Scientist: The target is acylphosphatase from an unclassified Lactobacillus.

Target sequence: METWQLTVSGIVQGVGFRWSVLNLAKQMNICGTVCNNSDQTVTITLQTSLDRVNQFCTELPQKISQFARITKIHKEKLTNVAKMSSFHVLY

Starting nanobody, numbered sequentially along the chain: QVQLVESGGGSVQPGESLRLSCQASGRIASILNMAWYRQAPGKQRELVARISSGGSTYYGDSAWGRFTISRDNTRNTVYLQMTSLNVEDTAVYYCNGFVEAEGDDLTMYAYWGRGTQVTVSS

Here is the predicted structure of the unmutated complex.
Amino acid sequence: METWQLTVSGIVQGVGFRWSVLNLAKQMNICGTVCNNSDQTVTITLQTSLDRVNQFCTELPQKISQFARITKIHKEKLTNVAKMSSFHVLY
Amino acid sequence: QVQLVESGGGSVQPGESLRLSCQASGRIASILNMAWYRQAPGKQRELVARISSGGSTYYGDSAWGRFTISRDNTRNTVYLQMTSLNVEDTAVYYCNGFVEAEGDDLTMYAYWGRGTQVTVSS
């Protein structure tokens, strides 16, 4: 079980983006978290394989509102992350 | 650095077919996803079809049963074969891609083409 952190850039705060992330993660049965960052990016943590992370990234633009825009997604593999049992929005 | 260029748009009569092409060029390490969107006057942009790097496809409701997306990975080109066109298919069609640039396989960028007009009128 891998853990991947996505840093998403664009117009992604104040536009329902975290809700779209949560809904997609639940549809794909992926555990993890999503959190707004102070620099206007969003951090998404997904506990799944890289292939499913890539699928998540290609599907996400279809699930967000017309007012949200993703311009960049950066992926980083994390180590030593405890297994999660659900998907949470973090503050 | 990366460009998506659409071609193949035009004017046709109802019931006719059209094939759109979109070619990606520039410093590309890989293309994870390519898609077609459309925007008709007064409407929001909607997904028409997408195709993954592995060839998996998805079709929006407006395209179901009439349109076929395909890709040629050797030319970094995606196609949209449209059949049984009707006046409701009149729109600007946009190519979209998520691309990993050379030298950075951990970062994906979204690119959009400028669009190609499709007009269906009797």
């Amino acid at each position: 079980m891998e853990t991947w952190q996505l840093t998403v850039s664009g117009i992604v705060q104040g536009v329902g983006f975290r809700w779209s992330v949560l809904n997609l993660a639940k549809q794909m049965n992926i555990c993890g978290t999503v959190c707004n960052n102070s620099d206007q990016t969003v951090t998404i943590t997904l506990q799944t394989s890289l292939d499913r992370v890539n699928q998540f990234c290609t599907e996400l633009p279809q699930k967000i509102s017309q007012f949200a825009r993703i311009t960049k997604i950066h992926k980083e593999k994390l180590t030593n992350v405890a297994k999660m049992s659900s998907f949470h929005v973090l503050y | 650095q990366v460009q998506l260029v659409e071609s193949g748009g035009g004017s046709v009569q109802p019931g006719e077919s059209l094939r759109l092409s979109c070619q990606a060029s520039g410093r590309i390490a890989s293309i994870l996803n390519m898609a077609w969107y459309r925007q008709a006057p007064g409407k929001q942009r909607e997904l028409v079809a997408r195709i993954s790097s592995g060839g998996s496809t998805y079709y929006g409701d407006s395209a179901w049963g009439r349109f076929t997306i395909s890709r040629d990975n050797t030319r970094n080109t995606v196609y949209l074969q449209m059949t049984s066109l009707n006046v409701e298919d009149t729109a600007v069609y946009y190519c979209n891609g998520f691309v990993e640039a050379e030298g950075d396989d951990l970062t994906m960028y979204a690119y959009w083409g400028r669009g190609t007009q499709v007009t269906v009128s009797s």

All structures and binding effects here are computed estimates that only experiments could confirm.

What does R50Y do, in the binder's CDR2?

Colleague: It is predicted to impair binding severely. R50 forms a salt bridge with the target's E59 and rests against Q62, both on a helix, whereas the tyrosine variant cannot be placed reliably. Losing the charge or the arginine's flexible shape may be responsible. The starting design remains the running best.

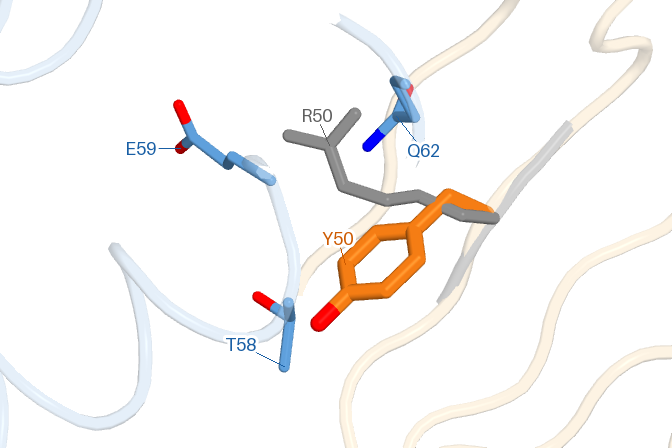
R50Y, overlaid on the earlier design's pose near the target's T58, E59 and Q62, with the old side chain gray, the new one orange and target residues blue. The close-ups each come from a single predicted structure, whose polar contacts are dashed; a bond that most other predictions lack is treated as absent in the text.

Scientist: What about M108I, in CDR3?

Colleague: The modelled interface improves, and this becomes the running best. Like methionine, isoleucine nestles against the target's C57, I73 and K75 and keeps the backbone hydrogen bonding to I73. The contacts alone don't explain the gain, but a stiffer, beta-branched side chain may suit a segment that pairs with a target strand.

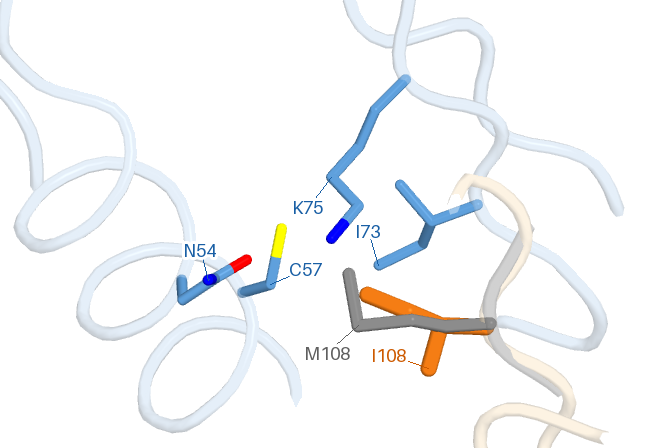
M108I with the target's N54, C57, I73 and K75.

Scientist: And F98W, in the same loop?

Colleague: That variant is much less likely to bind, by the model, and is dropped. F98 lies against the target's P61 and I70, a nonpolar patch where helix meets strand. With tryptophan there is no trustworthy placement, which suggests that the larger ring system doesn't fit.

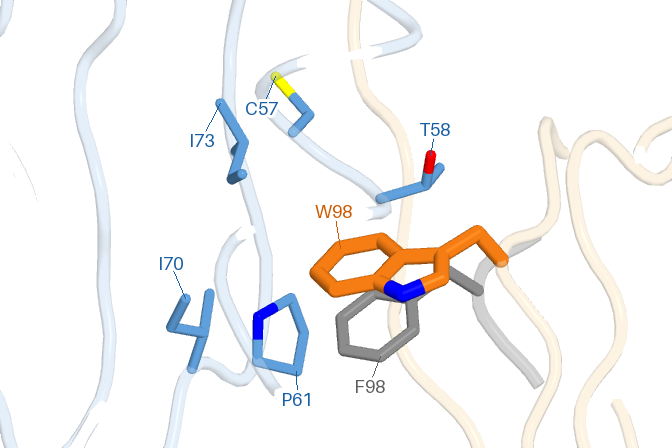
F98W with the target's C57, T58, P61, I70 and I73.

Scientist: How does A110Y fare, further along CDR3?

Colleague: It is predicted to destabilize the complex greatly, so alanine stays. A110 sits against the target's T71, and their backbones hydrogen-bond. The variant's binding geometry is uncertain, but a bulky ring could plausibly keep those backbones from approaching each other.

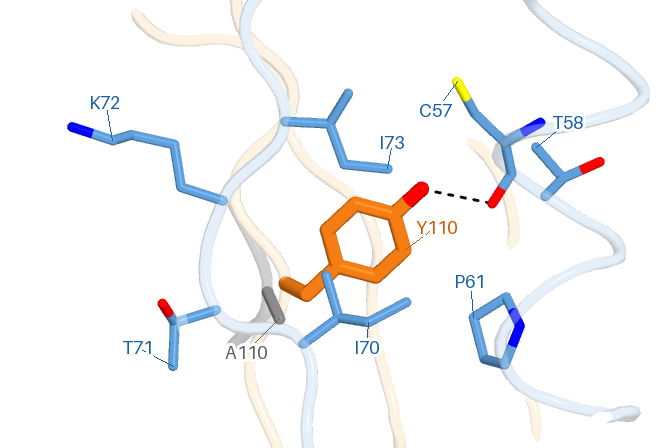
A110Y with nearby target residues, including I70, T71 and K72.

Scientist: What happens with S30R, in CDR1?

Colleague: It is predicted to improve binding and joins M108I in the running best. Serine has no consistent contact with the target, while the longer arginine just brushes N54 on the target's helix. So faint a contact doesn't really account for the gain.

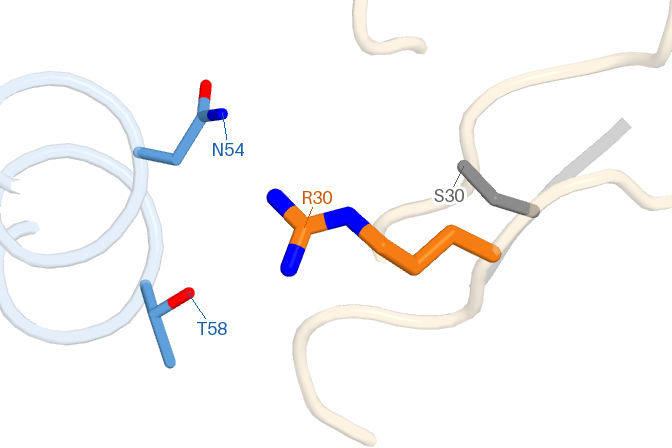
S30R with the target's N54 and T58.

Scientist: What does S52T change, in CDR2?

Colleague: The modelled interface improves greatly, and the substitution is carried forward. Serine only grazes the target's T58 and Q62, but threonine settles against T58. The binder's Y58 also gains a hydrogen bond to the target's E59 and contact with Q62. I infer that the added methyl group helps seat this side of the nanobody on the helix.

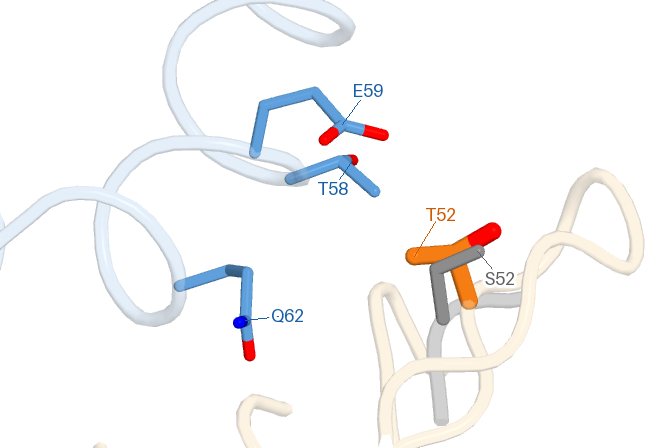
S52T with the target's T58, E59 and Q62.

Scientist: And T107D, in CDR3?

Colleague: Predicted binding is essentially unchanged, so threonine stays. Both residues lie against the target's K72 and hydrogen-bond to H74. Aspartate adds a salt bridge to K72, and the binder's Y109 gains a hydrogen bond to that lysine, but the binder's L106 loses touch with the target's W4. These changes may cancel, and exposed salt bridges often contribute little because water competes for the charges.

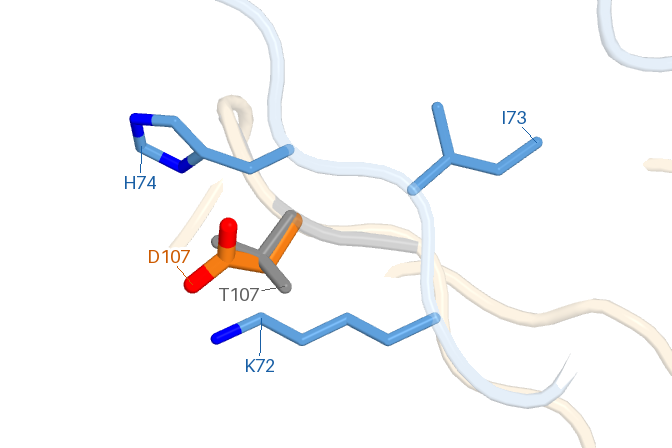
T107D with the target's K72, I73 and H74.

Scientist: Returning to the binder's position 52, what does T52N do?

Colleague: It is predicted to impair binding sharply and is not kept. Asparagine retains the contact with the target's T58, reaches Q62 and hydrogen-bonds to E59, but the binder's Y58 loses its own bond to E59. It may be competing with the tyrosine for that glutamate. Judging by serine, threonine and asparagine together, a compact branched side chain seems to suit this spot.

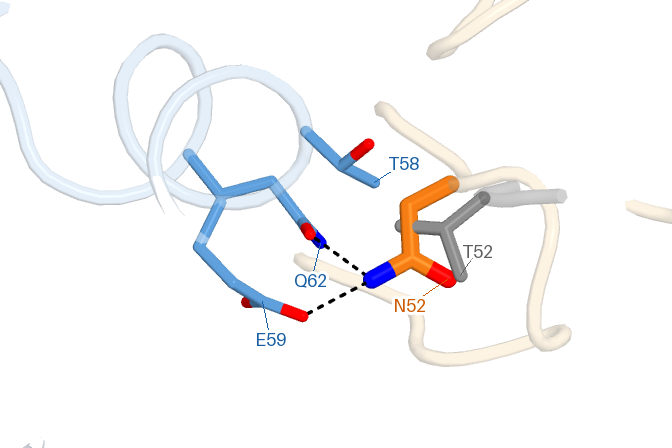
T52N with the target's T58, E59 and Q62.

Scientist: What about F98Q, in CDR3?

Colleague: The modelled interface deteriorates, so phenylalanine stays. Glutamine still meets the target's P61 but gives up I70, and a polar amide is a poor match for those nonpolar side chains. Together with the tryptophan result, this suggests that the site needs a hydrophobic group of about phenylalanine's size.

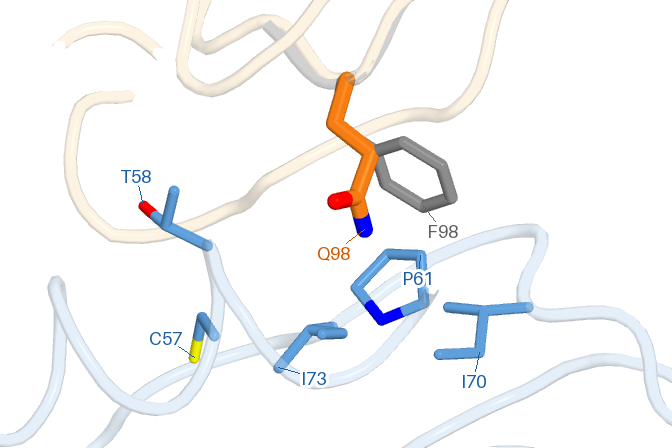
F98Q with the target's C57, T58, P61, I70 and I73.

Scientist: How does S53T compare, in CDR2?

Colleague: The model sees no real difference, and the running best keeps serine. S53 only skims the target's T58, and threonine makes no lasting contact. Unlike at position 52, the extra methyl group apparently finds nothing to rest on.

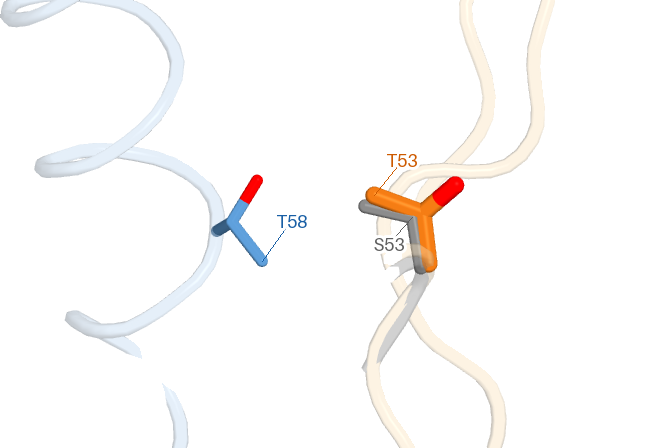
S53T with the target's T58.

Scientist: And N33S, in CDR1?

Colleague: That variant is about as likely to bind, by the model, and is not adopted. N33 hydrogen-bonds to the backbone of the target's T58, while the shorter serine has no steady partner on the target. That bond therefore looks dispensable.

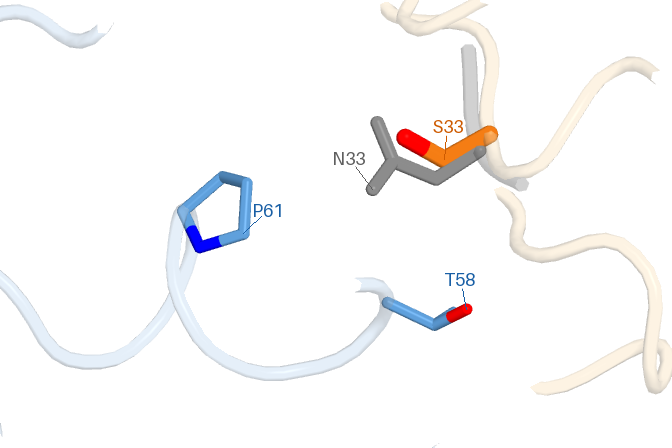
N33S with the target's T58 and P61.

Scientist: What comes of D105S, in CDR3?

Colleague: The predicted stability of the complex holds level, so aspartate remains. Either residue hydrogen-bonds to the target's K75 through its own backbone. That interaction needs no particular side chain, which probably explains why the negative charge isn't missed.

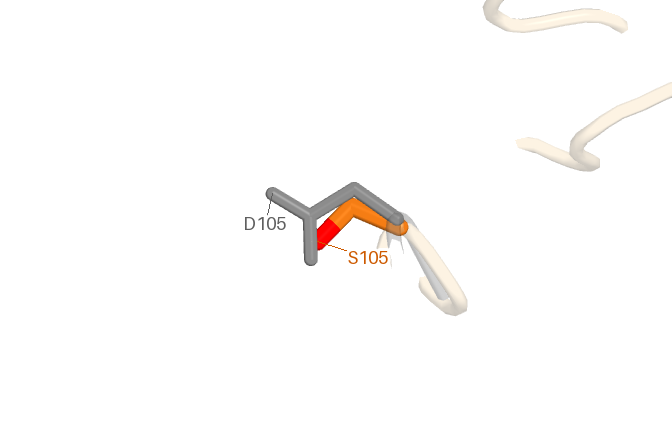
D105S, with no target residue near enough to be drawn.

Scientist: What does Y109R do, in that same loop?

Colleague: It has little effect on predicted binding, and tyrosine stays. Y109 lies along the target's K72. Arginine does too, while bringing its positive charge close to the lysine's. Any repulsion appears mild, perhaps because both flexible side chains can turn their tips toward water.

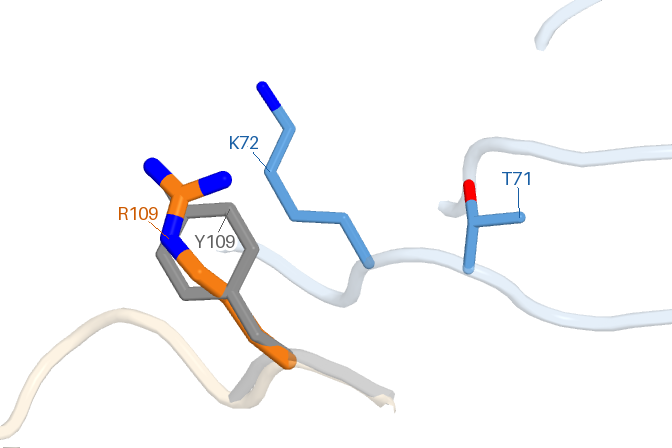
Y109R with the target's T71 and K72.

Scientist: And the opposite charge, Y109E?

Colleague: The modelled interface is no better or worse, so the running best stands. Glutamate takes over the tyrosine's contact with the target's K72 but forms no salt bridge. Charge doesn't seem to decide much here.

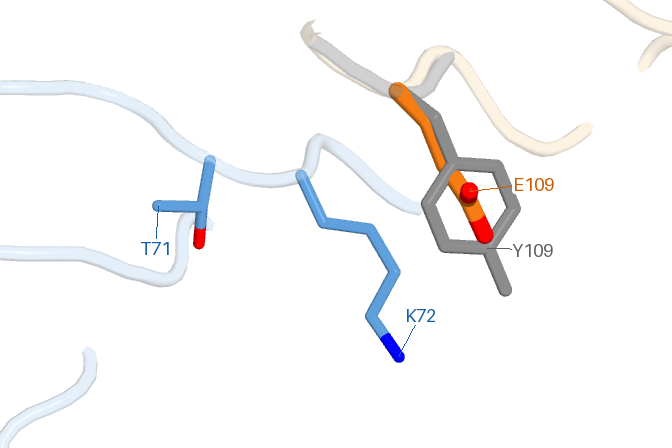
Y109E with the target's T71 and K72.

Scientist: Back in CDR2, how does R50L fare?

Colleague: It is predicted to destabilize the complex, and arginine is retained. In the running best, R50 no longer has its starting salt bridge and only brushes the target's P61 and Q62. Leucine sits against P61, and the binder's framework residues Q44 and L47 gain contact with the target's Q66 and Q62, respectively. However, the binder's L32 loses the target's C57, so the nanobody may be shifting unfavorably. Both replacements for R50 fare worse, but the salt bridge alone can't be the explanation.

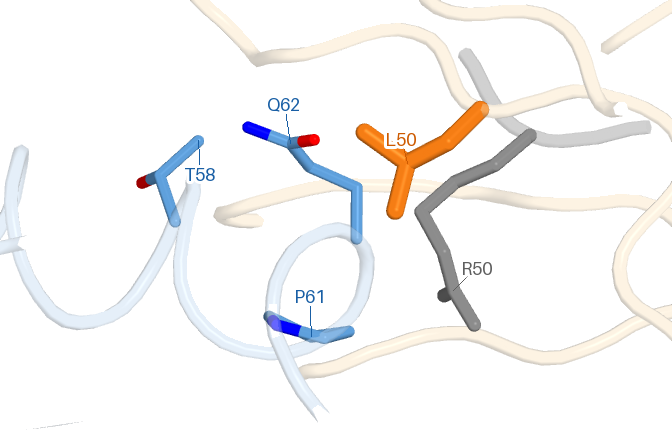
R50L with the target's T58, P61 and Q62.

Scientist: What about Y109K, in CDR3?

Colleague: Predicted binding stays about the same, and tyrosine is kept. Lysine rests against the target's K72, as tyrosine, arginine and glutamate all do. The position seems to accept a fairly long side chain whatever its charge.

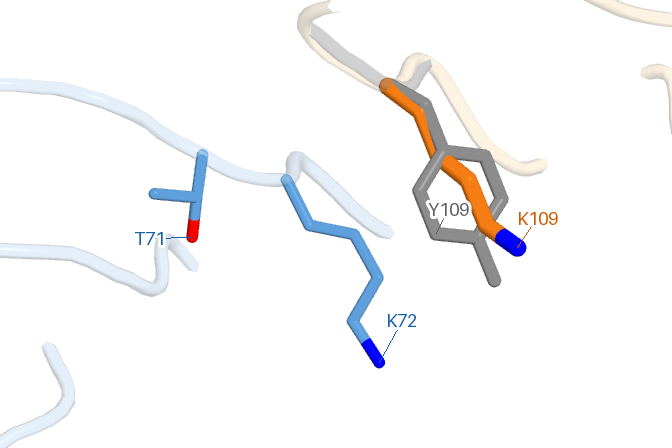
Y109K with the target's T71 and K72.

Scientist: What is the effect of L32Y, in CDR1?

Colleague: The complex is predicted to be about equally stable, so leucine stays. L32 covers the target's C57 and T58. Tyrosine keeps those contacts, extends to N54 and hydrogen-bonds to N54 and K75. The binder's R30 also ceases to sit near the like-charged K75. It all looks favorable, and the contacts don't explain why no gain follows.

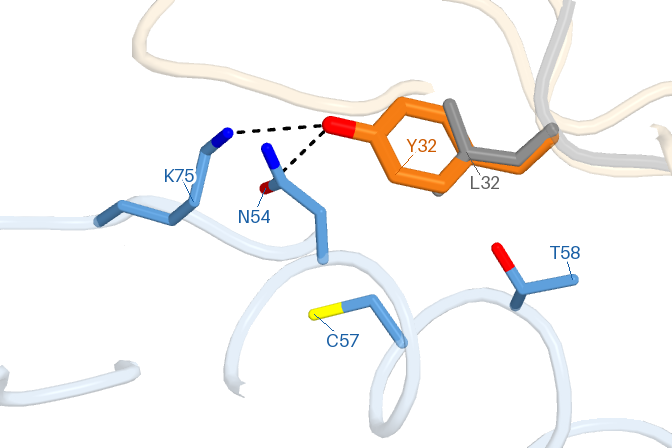
L32Y with the target's N54, C57, T58 and K75.

Scientist: And N33Y, next to it?

Colleague: The modelled interface deteriorates badly, and the substitution is discarded. Tyrosine trades asparagine's hydrogen bond to the target's T58 backbone for contact with T58 and P61, and the binder's Q44 gains a hydrogen bond to the target's Q66. Meanwhile, the binder's L32 loses C57 and its Y58 loses the bond to E59. Since serine is tolerated here, the likely trouble is bulk that displaces neighboring contacts.

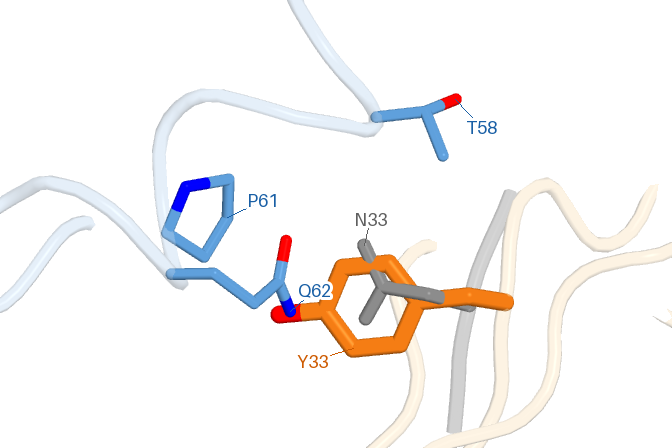
N33Y with the target's T58, P61 and Q62.

Scientist: Which design comes out best overall?

Colleague: The one carrying S30R, S52T and M108I. It is predicted to bind far better than the starting nanobody, and its interface is modelled with confidence.

Final sequence: QVQLVESGGGSVQPGESLRLSCQASGRIARILNMAWYRQAPGKQRELVARITSGGSTYYGDSAWGRFTISRDNTRNTVYLQMTSLNVEDTAVYYCNGFVEAEGDDLTIYAYWGRGTQVTVSS

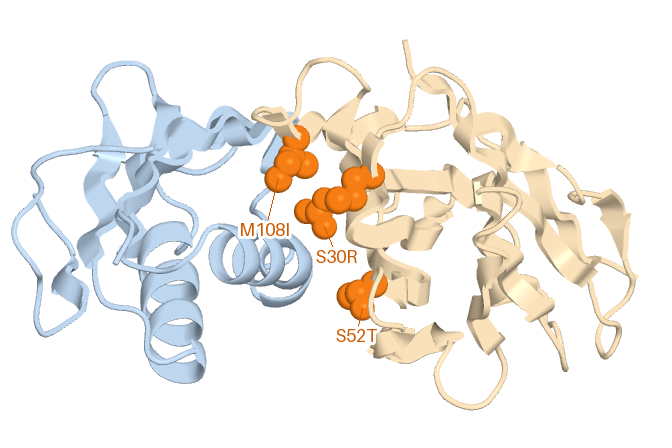
The whole final complex, with the target pale blue, the binder pale orange and the side chains that differ from the start as orange spheres.

Scientist: So what does this target want from a binder?

Colleague: The predictions favor a binder that engages both a strand and the adjoining helix. Along the strand, the binder's L106, I108 and A110 pair their backbones with the target's K75, I73 and T71, while its E100 forms a salt bridge with K75. Position 108 does best with a branched hydrophobic residue against the target's C57 and I73, position 110 with a small side chain, and position 98 with phenylalanine across the target's P61 and I70.

On the helix, the predictions favor threonine at binder position 52 against the target's T58, with the binder's Y58 free to hydrogen-bond to E59 and its L32 covering C57. Arginine is preferred at 30 and 50, for reasons the contacts leave unclear, and position 33 suits a small polar residue.

The substitutions tried at binder positions 32, 53, 105, 107 and 109 make little difference, so an added hydrogen bond or salt bridge need not raise predicted affinity. What the predictions argue against is large aromatics at 33 and 110, tryptophan or glutamine at 98, tyrosine or leucine at 50, and changes that cost the binder's Y58 its bond to the target's E59.